Q: The target is a glutathione S-transferase family protein from Catenovulum sediminis.

Target sequence: MYKLYYQPGWSSMAPHFLLAEMGVEFQLKLVDVEAKEHKSPDFLKLNPTGRIPVLTDDSLALFESAAICLYVCDKEPKTHMMPEVGTVERAKCYQWLAYLNSTVQTEMDMLFYPNNHTTDATSAPAIAERQEQRLMAMFEILDNELAQQNYLQQNYLVGDKMTVCDCFLLMLVMWGHEEFKVSPLTMPNLSRFFKNIIQKQSVQAVCEVEQLDLNDYVV

Starting minibinder: MISKTVFSEDAGRTVTFVNGKSTFEVIDANGNEGEIKISEFSESDRAAFKEFRKAVKKELREVA

This is the structural model for those sequences.
């Protein structure tokens, strides 16, 4: 039985979208971040970094949103949220998942928490400004990839079907819309991707639980 | 849990937002109690909820 430890609007959104789209049985555990439950001894036994998300599956406790997603995809291959191992499509999913999680999301952390990336608090505004510039260039790369997919009449980041990469892309686009001075949804192919994927019942159900009003994601 | 009660002028009711809940308590001008979800928000509910979510995000970043 999957149990996802989450906080609305945090990086648990990506595995949450994935689990819901797969249609597998899972439970949600809201972590009381205000009360610092994520720093408690019991939580640190599940994730020594004290961060969200965590997935438990019986005796397994797994952290890192990308690792959680890969584990679930490999355990539930009949859901087709990841291409078969050894294919070109699988390799492209590894490429884009790593880009989304290890490059883009990491740069967003520097925008969201600039004080965590300097010992000099007076530097934080300059860090945030530079990181937003870099992030807009990164979203342009994603928009261009979606333009190529649209030319092939494909609606997703990799191949002709939704993958785990789209769950991460959706989360990051929503964060960018909320945090950037200029929303990624001003980019035409990201906007088309967003307008299409939010029609999925799984996405709508997750947004209700995550306290995300889809009517706020307009430009 | 982080919560906030606001008055929604266009709907003529108070709404209590709570972080992590998908339904929210409302009280109309006559004191009648009910619950609404995001799909049932008026424009004032929606604007107030947006500000609530911004406040939650800011507060939780201080303890993350």
């Amino acid at each position: 039985m999957y149990k996802l430890y989450y906080q609305p609007g945090w990086s648990s959104m990506a595995p949450h979208f994935l689990l819901a789209e797969m249609g597998v049985e899972f439970q949600l555990k809201l972590v009381d971040v205000e009360a610092k439950e994520h720093k408690s001894p019991d939580f640190l036994k599940l994730n020594p970094t004290g961060r969200i998300p965590v997935l438990t599956d019986d005796s397994l406790a797994l952290f890192e949103s990308a690792a959680i997603c890969l584990y679930v995809c490999d355990k539930e291959p009949k859901t087709h949220m990841m291409p078969e191992v050894g294919t070109v499509e699988r390799a492209k999913c590894y490429q884009w998942l790593a880009y989304l999680n290890s490059t883009v999301q990491t740069e967003m952390d520097m925008l969201f928490y600039p004080n965590n990336h300097t010992t000099d608090a007076t530097s934080a505004p300059a860090i945030a400004e530079r990181q937003e510039q870099r992030l807009m260039a990164m979203f342009e790369i994603l928009d261009n990839e979606l333009a190529q997919q649209n030319y092939l009449q494909q609606n997703y980041l990799v191949g002709d079907k939704m993958t785990v990469c789209d769950c991460f892309l959706l989360m990051l686009v929503m964060w960018g819309h909320e945090e950037f001075k200029v929303s990624p949804l001003t980019m035409p192919n990201l906007s088309r991707f967003f307008k299409n994927i939010i029609q999925k019942q799984s996405v709508q159900a997750v947004c209700e639980v995550e306290q995300l009003d889809l009517n706020d994601y307009v430009v | 849990m982080i919560s906030k009660t606001v008055f929604s002028e266009d709907a003529g009711r108070t709404v209590t937002f709570v972080n992590g809940k998908s339904t929210f308590e409302v009280i109309d001008a006559n004191g009648n109690e009910g619950e609404i979800k995001i799909s049932e928000f008026s424009e004032s509910d929606r604007a107030a909820f947006k500000e609530f979510r911004k406040a939650v995000k800011k507060e939780l970043r201080e303890v993350a």

A: All structures and effects on binding discussed here are computed predictions, not measurements.

Q: Would swapping the starting design for the Arg53Trp variant improve our hit against the target?

A: No, the prediction is a large setback. The binder's Arg53, on its helix, lies against the target's Gln211 and hydrogen bonds to it. With tryptophan there, the binder cannot be placed reliably. A rigid, bulky ring is probably a poor substitute for a flexible, charged side chain.

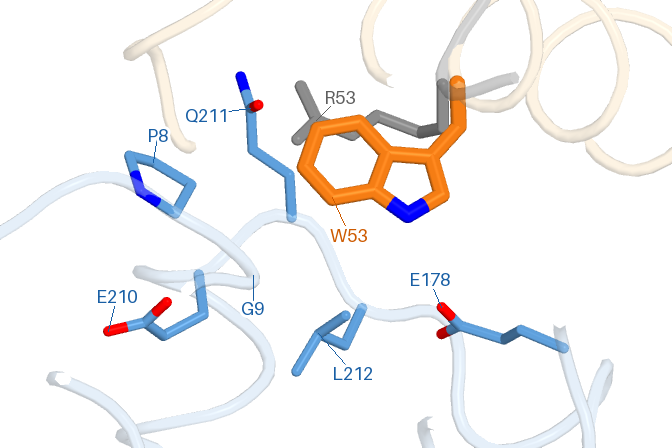
Arg53Trp near the target's Pro8, Glu178 and Gln211, with the old side chain in gray, the new one in orange and target residues in blue. In every panel, a dashed line is a polar contact in that particular model; some don't hold up in repeat predictions, and the text doesn't count them.

Q: Rate Arg53Leu: helps, hurts, or neutral?

A: It hurts predicted binding badly. Leucine is much smaller than tryptophan, yet the binder's position again becomes uncertain. That suggests bulk is not the whole problem: leucine has neither arginine's charge nor a polar tip to offer the target's Gln211.

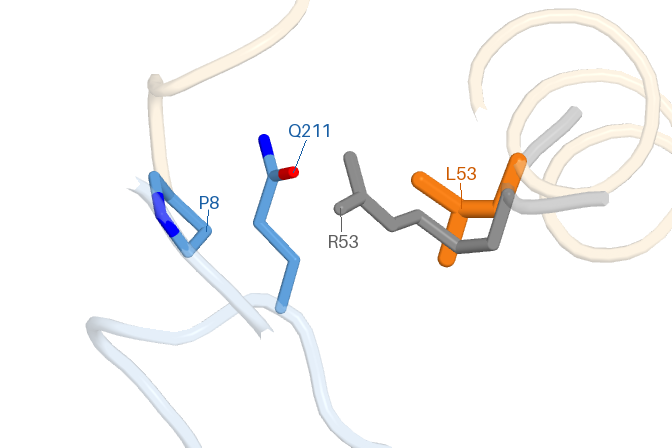
Arg53Leu beside the target's Pro8 and Gln211.

Q: Is Phe49Leu/Leu60Ile/Arg61Tyr harmful or helpful?

A: Very harmful, as modelled. On the binder's helix, Leu49 still meets the target's Gln211, but Ile60 keeps only Val33, giving up Gln7 and Glu34. Tyr61 stays against the target's Tyr113 while losing Phe112 and the salt bridge to Glu179. Contacts elsewhere shift too, some gained and some lost, and no single replacement can take the blame.

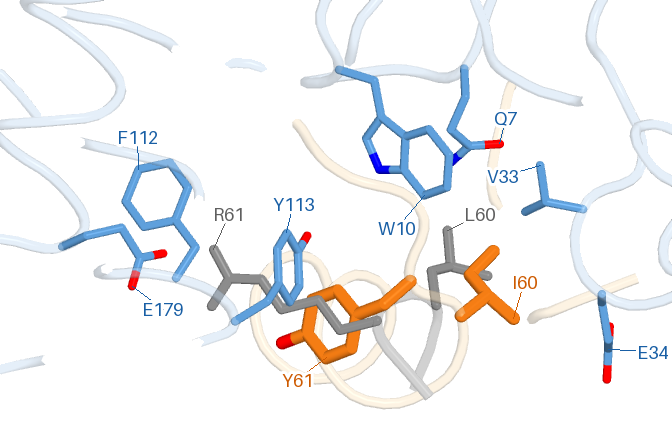
Leu60Ile and Arg61Tyr among the target's Gln7, Val33, Glu34, Phe112, Tyr113 and Glu179.

Q: Would Arg53Ile improve on the starting design?

A: No, it is a predicted setback. Isoleucine still rests on the target's Gln211 but cannot hydrogen bond through its side chain, and the binder's Leu60 loses contact with the target's Glu34. With tryptophan, leucine and isoleucine all faring worse, hydrophobic contact alone seems insufficient here.

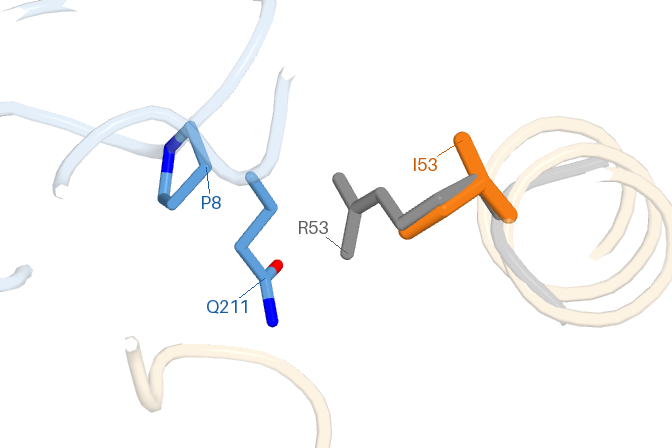
Arg53Ile with the target's Pro8 and Gln211.

Q: Does Lys57Asn help, hurt, or make no difference?

A: It is expected to hurt greatly. Lys57 reaches from the binder's helix to form salt bridges with the target's Glu178 and Glu179. Asparagine is short and neutral, and the variant has no dependable binding arrangement, plausibly because that acidic pair loses its positive partner.

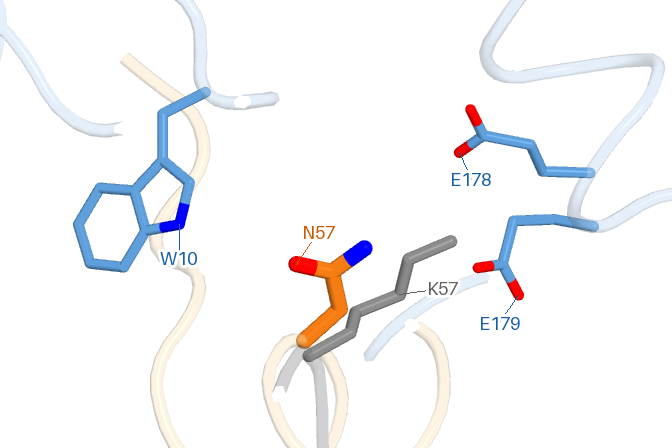
Lys57Asn near the target's Trp10, Glu178 and Glu179.

Q: Is Arg61Trp harmful or helpful?

A: Harmful, according to the prediction. Tryptophan preserves this helix position's contacts with the target's Phe112 and Tyr113, but the salt bridge to Glu179 goes, and the binder's Ala64 comes off the target's Trp10. Arginine likely suits this spot because it can both lie against aromatic rings and pair with an acid.

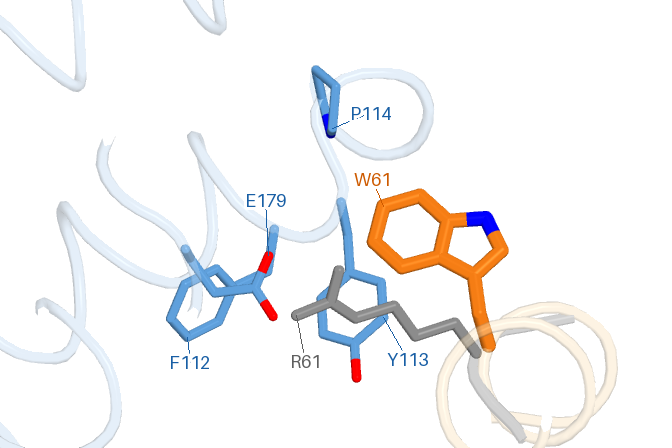
Arg61Trp beside the target's Phe112, Tyr113 and Glu179.

Q: Would switching to Gly20Tyr/Phe24Met/Leu60Val give us a better hit?

A: No, the computed result is a major setback. Originally, the backbone of the binder's loop residue Gly20 hydrogen bonds to the target's Gln211, which strand residue Phe24 only grazes, and Leu60 sits against the target's Gln7, Val33 and Glu34. The variant has no trustworthy placement. Crowding the loop or shortening Leu60 could contribute, but their effects cannot be separated.

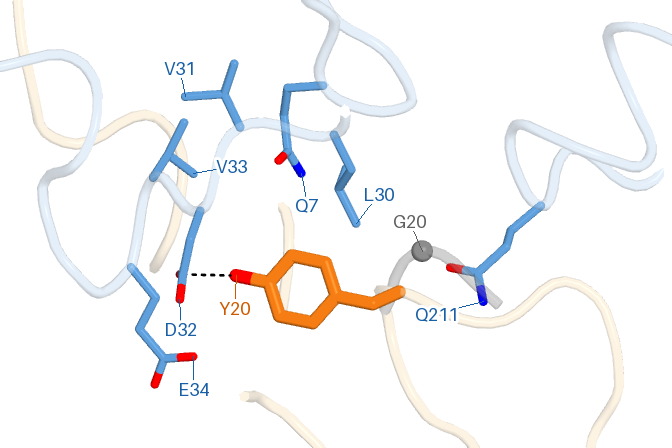
Gly20Tyr with target residues including Gln7, Leu30 and Gln211.

Q: Rate Phe24Tyr/Arg46Met/Lys50Phe: helps, hurts, or neutral?

A: It hurts severely in the prediction. On the binder's helix, Arg46 forms a salt bridge with the target's Asp213 and touches Asn215, while Lys50 lies against the target's Asp216. Removing both positive charges beside this acidic stretch may be why no clear binding position emerges. The result says little about Phe24Tyr by itself.

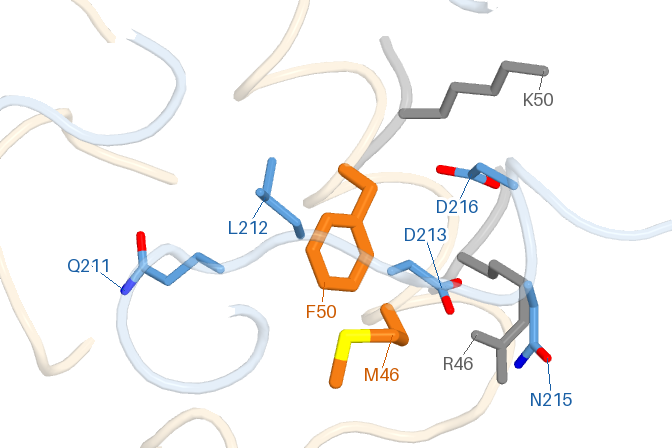
Lys50Phe and Arg46Met near the target's Asp213, Asn215 and Asp216.

Q: Is Arg46Asn alone harmful or helpful?

A: Strongly harmful to predicted binding. Asparagine is polar, but lacks the length and charge behind arginine's salt bridge to the target's Asp213, and the modelled complex becomes unreliable. Polarity alone appears not to be enough.

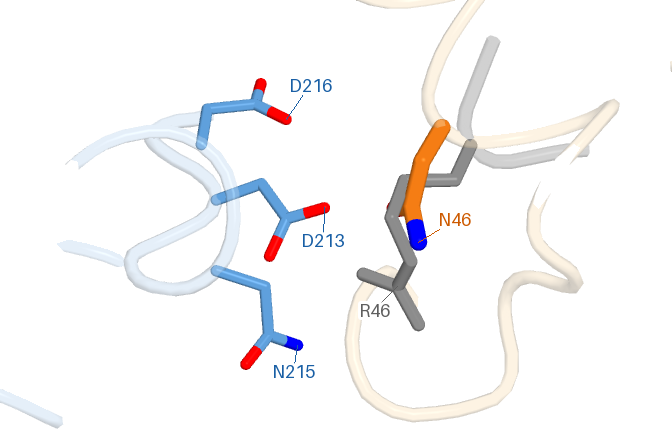
Arg46Asn with the target's Asp213, Asn215 and Asp216.

Q: Would trading the starting design for the Glu59Ala variant improve our hit?

A: Yes, it is a predicted improvement. Glu59, on the binder's helix, puts a negative charge close to the target's Glu34. Alanine makes no lasting target contact, so the gain probably comes from relieving repulsion. This becomes the best design so far, and Ala59 carries forward.

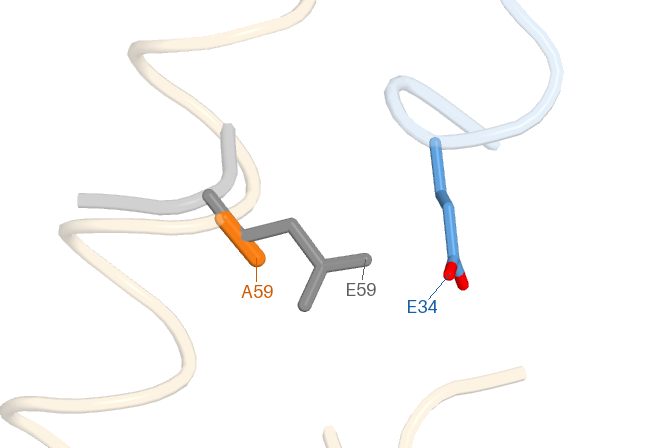
Glu59Ala beside the target's Glu34.

Q: On that background, does Ala64Val help, hurt, or leave things level?

A: It hurts, as computed. Ala64, the binder's last residue, nestles against the target's Trp10 and Tyr113. Valine loses both and merely brushes the target's Lys39, suggesting that its branched side chain does not fit where a methyl group does.

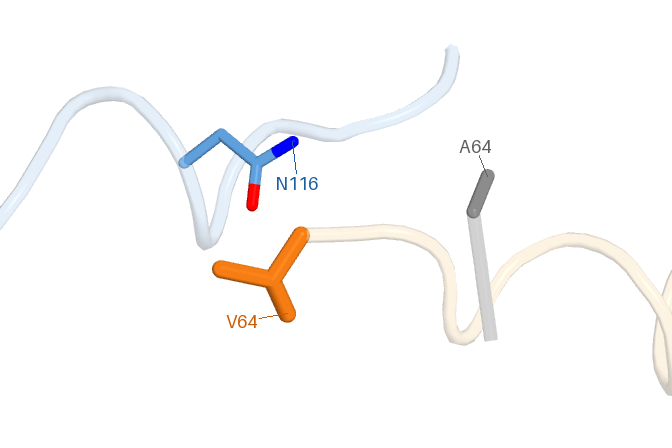
Ala64Val near the target's Asn116, with the old binder laid onto the new pose.

Q: Is Phe24Tyr harmful or helpful as a single replacement?

A: Helpful, by the prediction. Phenylalanine on the binder's third strand hardly reaches the target's Gln211, whereas tyrosine hydrogen bonds to it, presumably through the added hydroxyl. The binder's Asn19 also gains a hydrogen bond to the target's Gln7. A useful replacement can thus be hidden in an unfavorable combination, as with Phe24Tyr/Arg46Met/Lys50Phe. Tyr24 joins Ala59 in the best design so far.

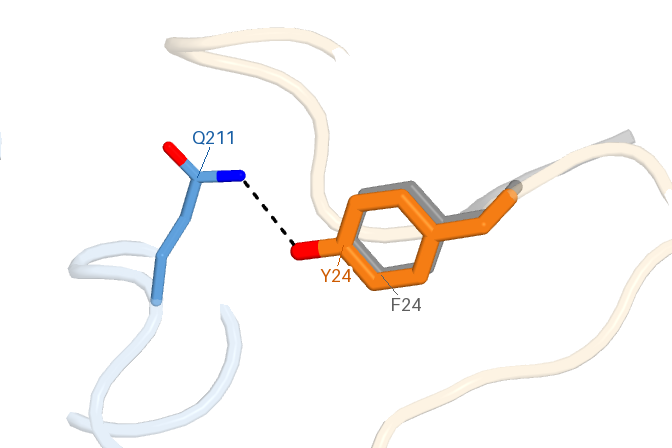
Phe24Tyr beside the target's Gln211.

Q: Would swapping the best design so far for its Val63Ala variant be an improvement?

A: No, it is predicted to be a lateral change. Near the end of the binder's helix, Val63 leans on the target's Val33 and Lys36. Alanine retains the first contact and exchanges the second for a backbone hydrogen bond to Lys36, which may offset its smaller size. Val63 stays.

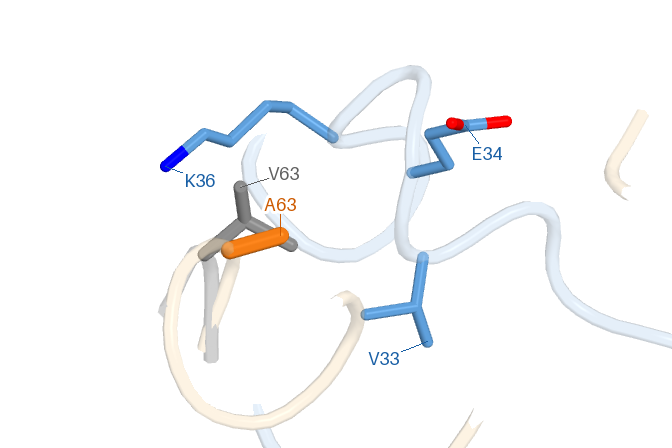
Val63Ala with the target's Val33, Glu34 and Lys36.

Q: Rate Gly20Ile/Arg53Ala/Ala64Leu: helps, hurts, or neutral?

A: It hurts modelled binding a great deal. Beforehand, the binder's Gly20 and Arg53 hydrogen bond to the target's Gln211, and Ala64 touches the target's Trp10. Afterward, the binder's placement is too uncertain to describe. This fits the earlier losses at positions 53 and 64, though it isolates none of the replacements.

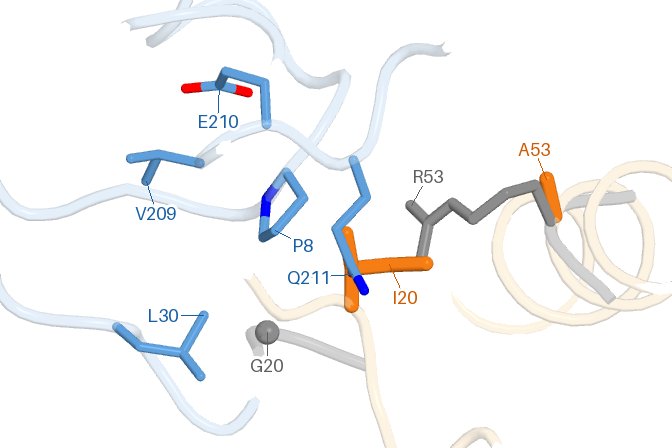
Gly20Ile and Arg53Ala near the target's Pro8, Leu30 and Gln211, with the variant laid onto the earlier design's pose.

Q: Is Asn19His harmful or helpful?

A: Neither, apparently: predicted binding is about the same. In this binder loop, histidine keeps asparagine's hydrogen bond to the target's Gln7, adds another to Gln211 and rests against Pro8. The binder's Lys50 also picks up the target's Asp216. The contacts do not explain why no gain follows, and Asn19 is retained.

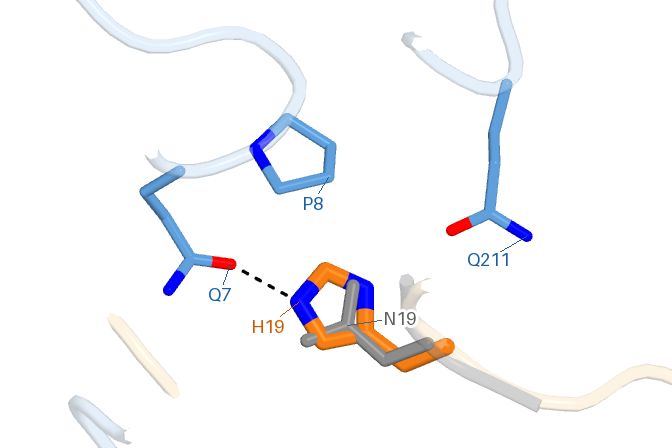
Asn19His among the target's Gln7, Pro8 and Gln211.

Q: Would moving to Asn19Thr/Tyr24Phe/Glu51Ala improve our hit?

A: No, a large setback is expected. The binder's Thr19 loses the hydrogen bond to the target's Gln7, and Phe24 touches the target's Gln211 without hydrogen bonding to it. Helix position 51 has no consistent target contact either way. The binder's Arg53 shifts its hydrogen bond to the backbone of Gln211, and its Leu60 leaves Gln7. The lost polar contacts are a plausible cause, but each replacement's share is unknown.

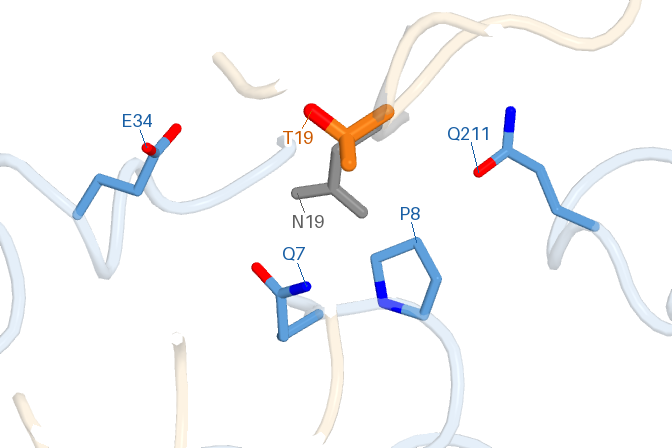
Asn19Thr near the target's Gln7, Pro8, Glu34 and Gln211.

Q: Rate Phe7Tyr/Ser22Pro/Ala59Arg: helps, hurts, or neutral?

A: It helps predicted binding, and all three replacements are kept. The binder's Arg59 lies against the target's Glu34 and forms a salt bridge where alanine had no steady contact. In a binder loop, Pro22 settles onto the target's Val209, whereas serine only skimmed Glu208 and Val209. Strand position 7 makes no regular target contact before or after. Charge pairing and closer loop packing may both contribute, though neither is isolated, and the gain comes despite the binder's Arg53 losing its hydrogen bond to the target's Gln211.

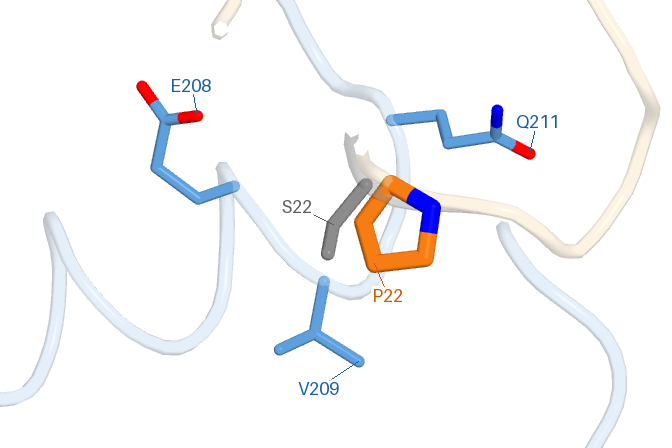
Ser22Pro beside the target's Glu208, Val209 and Gln211.

Q: Which design is best overall?

A: The one carrying Phe7Tyr/Ser22Pro/Phe24Tyr/Glu59Arg relative to the start. Its predicted binding is far better than the starting design's, and its interface is modelled with confidence.

Final sequence: MISKTVYSEDAGRTVTFVNGKPTYEVIDANGNEGEIKISEFSESDRAAFKEFRKAVKKRLREVA

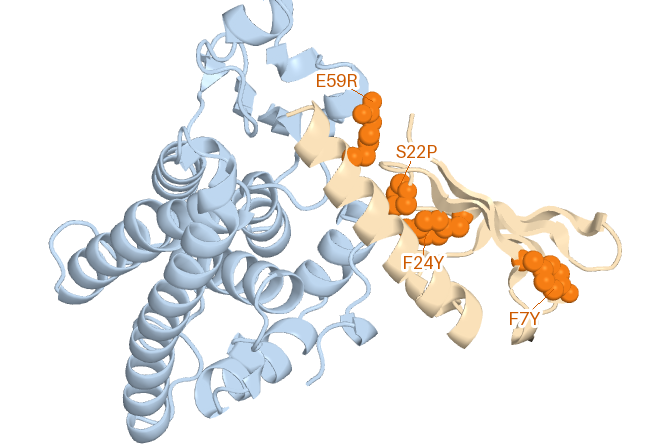
The whole final complex, with the target in pale blue, the binder in pale orange and side chains that differ from the start as orange spheres.

Q: What does this target want from a binder?

A: The predictions favor a helix that presents long, positive side chains to the target's acidic residues. In the final design, the binder's Arg46 pairs with the target's Asp213, Arg53 with Asp216, Lys57 with Glu178 and Glu179, Arg59 with Glu34, and Arg61 with Glu179.

They also favor hydrogen bonds around the target's Gln211, supplied by the binder's Tyr24 and by backbone contacts at Val18, Gly20 and Lys21. Nearby, asparagine or histidine at binder position 19 can bond to the target's Gln7.

Close packing completes the modelled interface. The binder's Ile38 and Phe49 cover the target's Gln211 and Asp213, Pro22 meets the target's Val209, Leu60 fits among the target's Gln7, Trp10, Val33 and Glu34, and Arg61 lies against the target's Phe112 and Tyr113. Binder position 63 accepts valine or alanine.

On the binder, the predictions argue against neutral replacements at 46, 53, 57 or 61, an acid at 59, and a bulkier residue at 64. Replacing Gly20 or Leu60 also looks risky, although that evidence comes only from combined replacements.